# A minibinder for a nitrate ABC transporter

The target is a nitrate ABC transporter from Pseudomonadota, possibly a single domain of it. The site consists largely of strands, bordered by loops and helices. The starting minibinder lays a strand among the target's own and rests two helices alongside.

Target: MVFQNHSLLPWLSCFDNVALAVDQVFRRTMSKSERREWIEHNLARVQMGHALHKRPGEISGGMKQRVGIARALAMKPKVLLLDEPFGALDALTRAHLQDTVMHIQQELNTTIVMITHDVDEAVLLSDRVLMMTNGPAATVGEILAVDLPRPRHRVQLADDSRYHHLRQQILHFLYEKQPKAA

Starting binder: DDDEEELFAALRPALERILRKAGAYDEEIVDELVPRIKAAWRRRRSSSSSSSSFLLFAIVFGDQ

All structures and binding changes here are computed, and none has been checked by measurement. Each mutant is made from the running best and compared with it, beginning with the starting binder. Replacements are always in the binder.

## The strand and nearby contacts

What happens with arginine in place of Glu32 and phenylalanine in place of Ile59?

Prediction: Computed binding hardly moves, so the running best stays. Arg32 gives up the glutamate's hydrogen bond to the backbone of target Val2. Phe59 keeps the backbone pairing and the contact with target Val113, and also leans on Arg128.

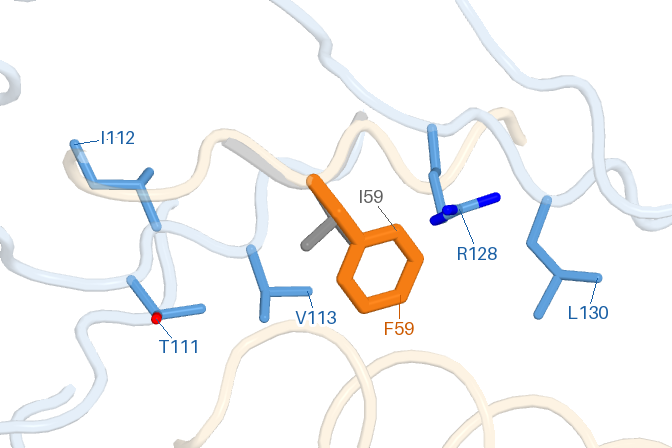
Phenylalanine in place of Ile59 near target Val113 and Arg128, with the old side chain gray, the new one orange and target residues blue. Here and below, any dashes link polar atoms that lie close in one sampled model; only those that persist from model to model count as bonds in the text.

What about tyrosine in place of Ala10 and aspartate in place of Leu55?

Prediction: This mutant is expected to be a far weaker binder. Tyr10 touches target Val140 as alanine does. Asp55, however, loses leucine's packing against target Ile115 and its backbone bond to Met132. A charge probably suits this nonpolar spot poorly.

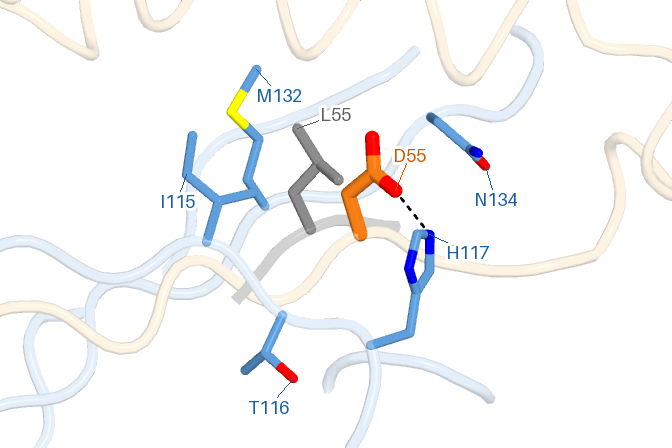
Aspartate in place of Leu55, near target Ile115 and Met132.

How do methionine in place of Leu55 and alanine in place of Gly62 fare?

Prediction: Predicted affinity is about the same, and neither is kept. Methionine, nonpolar like leucine, preserves both interactions and also packs against target Met132. Ala62 adds contacts with target Asn109 through Thr111, without evident benefit.

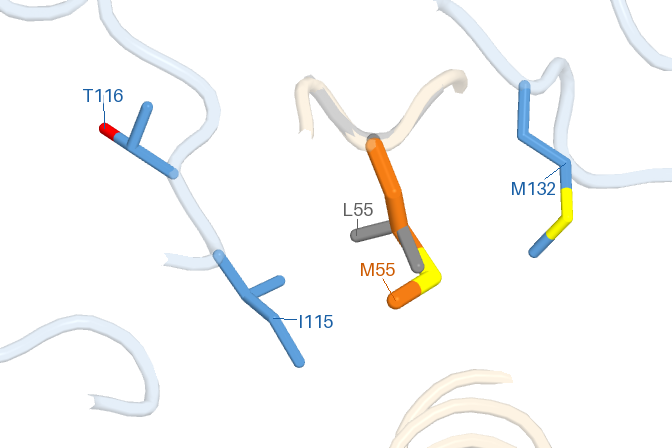
Methionine in place of Leu55, near target Ile115 and Met132.

What follows from phenylalanine in place of Glu32 and tryptophan in place of Phe61?

Prediction: The pair is expected to make little difference and is set aside. Phe32 trades a hydrogen bond for wider packing along target Val2 through Gln4. Trp61 leaves target Asp127 and Arg128 for Val101, Gln105, Ile112 and Leu125. Gains and losses may cancel.

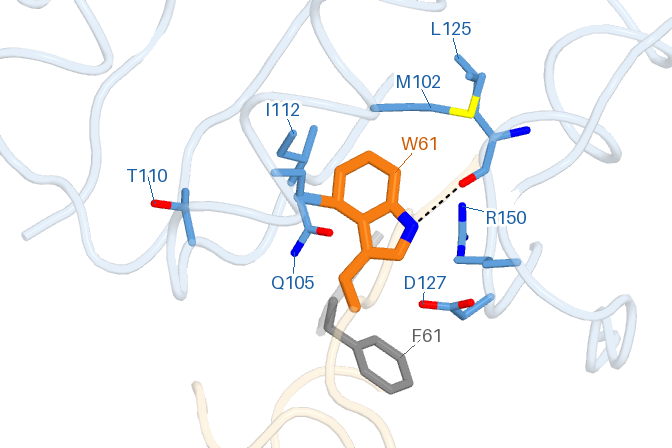
Tryptophan in place of Phe61, near target Gln105, Ile112 and Leu125.

And glutamate in place of Leu56, with tryptophan in place of Phe61?

Prediction: Computed binding goes down. Leu56 fills a largely nonpolar pocket that includes target Val119, Val129, Met131 and Ile170. Glutamate leaves it and sits near the like charge of target Glu84. Since Trp61 is tolerated in the previous mutant, Glu56 is the likelier cause.

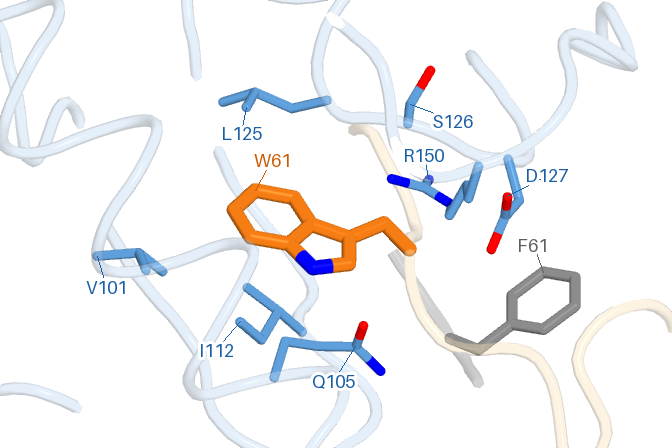
Tryptophan in place of Phe61, near target Val101, Gln105 and Leu125.

## The helices and the strand's pockets

What comes of arginine in place of Leu7 and asparagine in place of Asp63?

Prediction: Together they are expected to hurt. Leu7 rests on target Met132, Ala138 and Thr139, whereas the long, charged arginine only grazes the surface. Asn63 gains a contact with target Asn109, which apparently does not compensate.

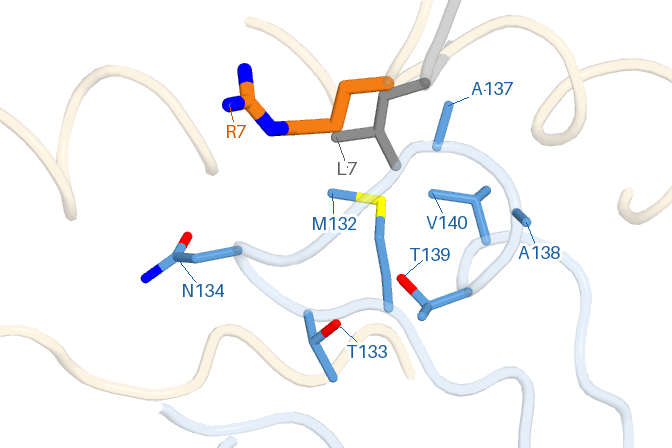
Arginine in place of Leu7, near target Met132, Ala138 and Thr139.

What if the binder has glutamine in place of Leu33, histidine in place of Phe54, methionine in place of Ile59 and lysine in place of Phe61?

Prediction: Predicted affinity is much lower. The mutant cannot be placed reliably on the target, so its contacts are unknown. Leu33 had packed against target Val2, Val79 and Leu81, and Phe54 against Leu174. Making such positions more polar may be costly, but no single replacement can be blamed.

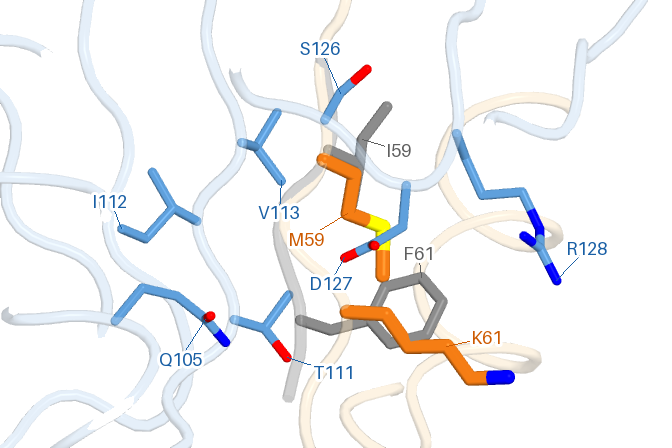
Methionine in place of Ile59 and lysine in place of Phe61, with target Val113, Asp127 and Arg128.

How about isoleucine in place of Leu7, phenylalanine in place of both Trp41 and Leu56, and arginine in place of Gln64?

Prediction: The combination is predicted to weaken binding. Phe56 leaves leucine's pocket for target Ile115 and Met132, perhaps because the ring fits it poorly. Phe41 stays on target Met132, but Ile7 retains only Ala138, and Arg64 loses the hydrogen bond to Asn109.

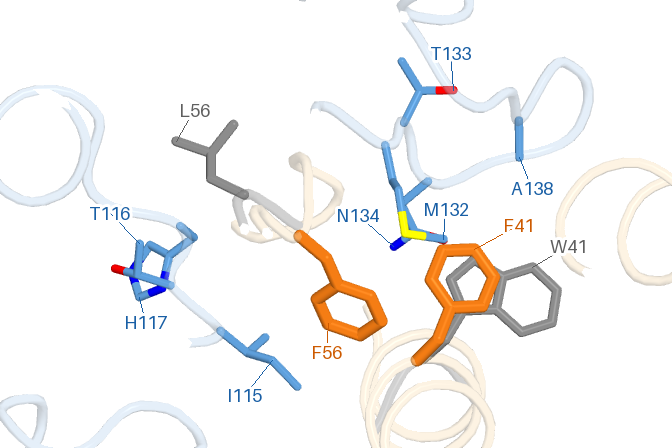
Phenylalanine in place of Leu56 and Trp41, near target Ile115, Thr116 and Met132.

What results from valine in place of Ala24, aspartate in place of Arg43, alanine in place of Arg44 and glutamate in place of Ala58?

Prediction: Computed binding falls sharply, and no dependable bound structure emerges. The arginines had formed salt bridges with target Asp83, and Arg44 with Glu84 too. Asp43 could repel that acidic patch, while Glu58 could crowd the space beside target Met114 and Ala122. Val24 enlarges a side chain that had touched target Thr111.

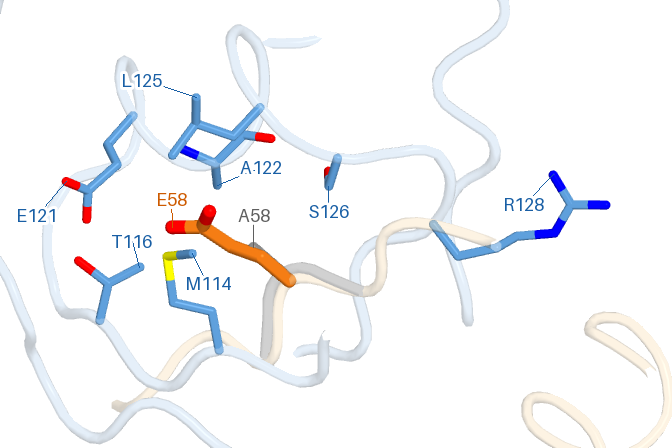
Glutamate in place of Ala58, with target Met114 and Ala122.

## The middle of the strand

What is the effect of valine in place of Phe57 and leucine in place of Val60?

Prediction: Predicted affinity is higher, and this mutant becomes the running best. Val57 keeps its backbone pairing with target Leu130 but releases Ile115 and Met132, which binder Ile37 now reaches. The smaller side chain may let the helix settle closer. Leu60 has valine's partners, including target Ile112 and Leu125, and may fill that space better. Neither replacement is tested alone.

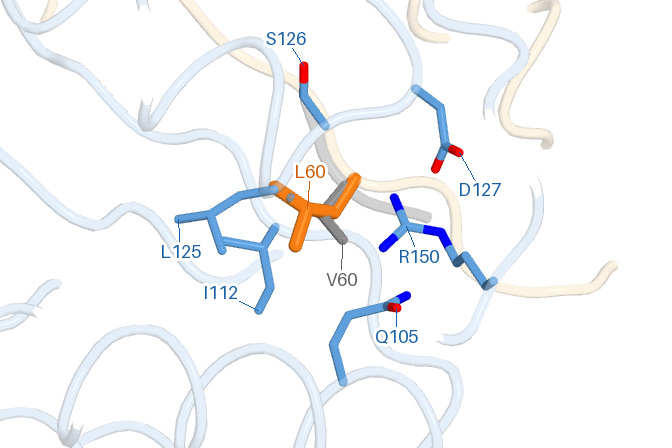
Leucine in place of Val60, near target Gln105, Ile112 and Leu125.

What changes with isoleucine in place of Leu7, glutamine in place of Arg36, isoleucine in place of Val57 and valine in place of Ile59?

Prediction: Computed binding stays about level, and the running best stands. Ile7 remains on target Val140, Gln36 on Leu81 and Val59 on Val113. Ile57 adds target Met132, while binder Ile37 loses its packing. These mostly conservative replacements seem simply to redistribute contacts.

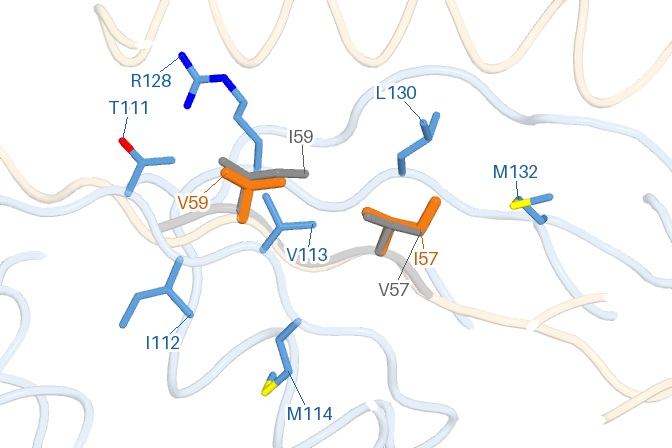
Valine in place of Ile59 and isoleucine in place of Val57, near target Val113, Leu130 and Met132.

## The helices and the strand's ends

How does the binder fare with glutamate in place of Leu7 and phenylalanine in place of Leu55?

Prediction: It is expected to be a weaker binder. Glu7 abandons target Met132, Thr139 and Val140 for Pro136. Phe55 keeps leucine's interactions and adds packing on target Met132, so the charge at position 7 looks the more probable cause.

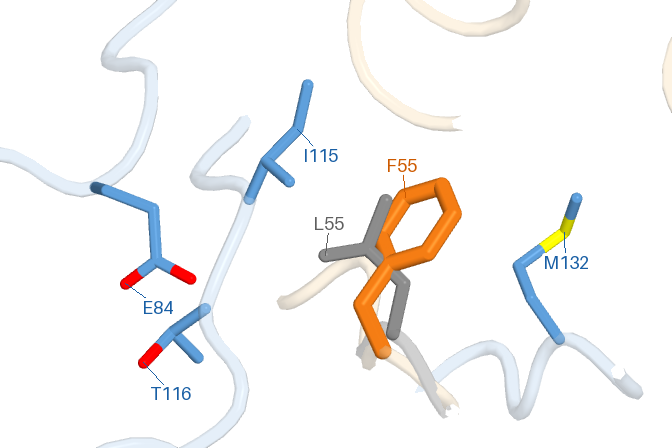
Phenylalanine in place of Leu55, near target Ile115 and Met132.

What about tyrosine in place of Leu33 and proline in place of Leu60?

Prediction: The pair is expected to hurt. Proline has no backbone NH to donate, and position 60 loses both its pairing with target Ile112 and its packing. Tyr33 hydrogen-bonds to the backbone of target Val79 and Leu81 but gives up Val2 and Val113.

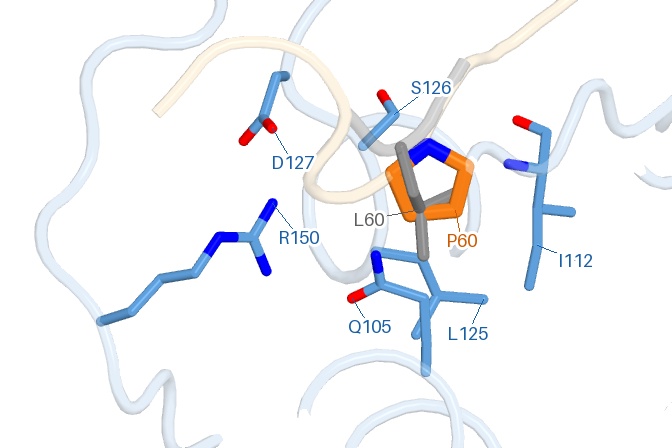
Proline in place of Leu60, near target Gln105, Ile112 and Leu125.

What happens with phenylalanine in place of Leu19 and lysine in place of Phe61?

Prediction: Computed binding goes down. Lys61 keeps a backbone bond to target Asp127 but loses the ring's packing there and on Arg128. Phe19 gains contact with target Thr111 as binder Ala24 loses it, which may be an even trade.

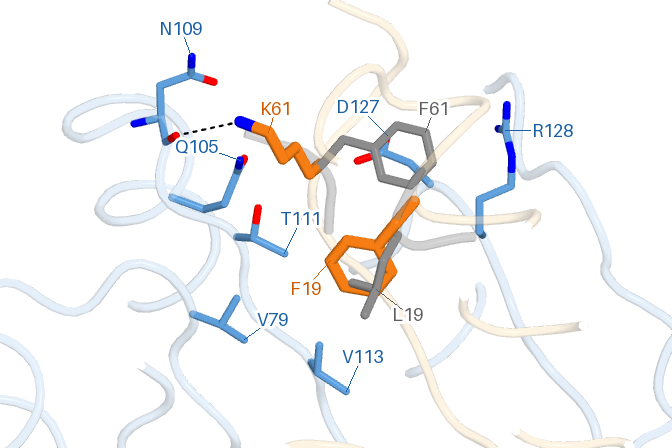
Lysine in place of Phe61 and phenylalanine in place of Leu19, near target Thr111, Asp127 and Arg128.

What follows from valine in place of Leu7, serine in place of Ala40, leucine in place of Phe54 and tyrosine in place of Leu55?

Prediction: These are predicted to strengthen binding and are carried forward. Val7 exchanges target Met132 for Ala138, and binder Asp3 gains backbone partners in that loop. Ser40 trades packing on target Ile115 for a hydrogen bond to Asp83. Leu54 keeps target Leu174 while shifting from His117 and Val119 to the nonpolar Ile170 and Phe173. Tyr55 covers both Ile115 and Met132. The credit cannot be divided.

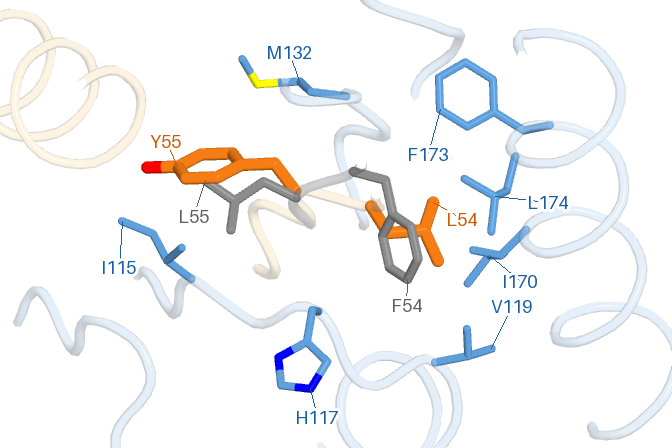
Leucine in place of Phe54 and tyrosine in place of Leu55, near target Ile115, Met132, Phe173 and Leu174.

## The whole interface

That mutant is the overall best, with higher predicted affinity than the start and a confidently modelled interface. It carries Val7, Ser40, Leu54, Tyr55, Val57 and Leu60.

Final binder: DDDEEEVFAALRPALERILRKAGAYDEEIVDELVPRIKASWRRRRSSSSSSSSLYLVAILFGDQ

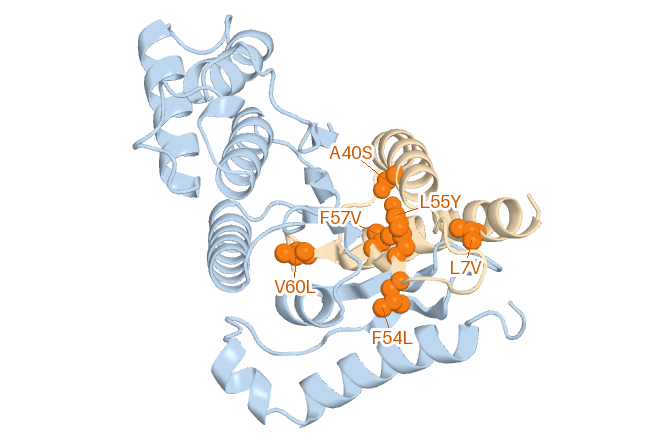
The final complex, with the target pale blue, the binder pale orange and side chains that differ from the start as orange spheres.

The predictions favor a binder strand, positions 54 to 60, whose backbone pairs with target strands on both sides and whose side chains are largely nonpolar. They favor leucine at 54, 56 and 60, a sizeable uncharged residue at 55, a modest branched one at 57 and alanine at 58. Position 59 accepts several nonpolar shapes, and 61 does best with an aromatic ring.

On the helices, they favor an aliphatic residue at 7, leucine at 33, and Ser40, Arg43 and Arg44 facing the target's acidic Asp83 and Glu84. Position 32 appears tolerant.

Although every mutant combines replacements, the predictions argue against charges at 7, 55, 56 and 58, lysine at 61, a ring at 56, proline at 60 and removal of the arginines facing the acidic patch.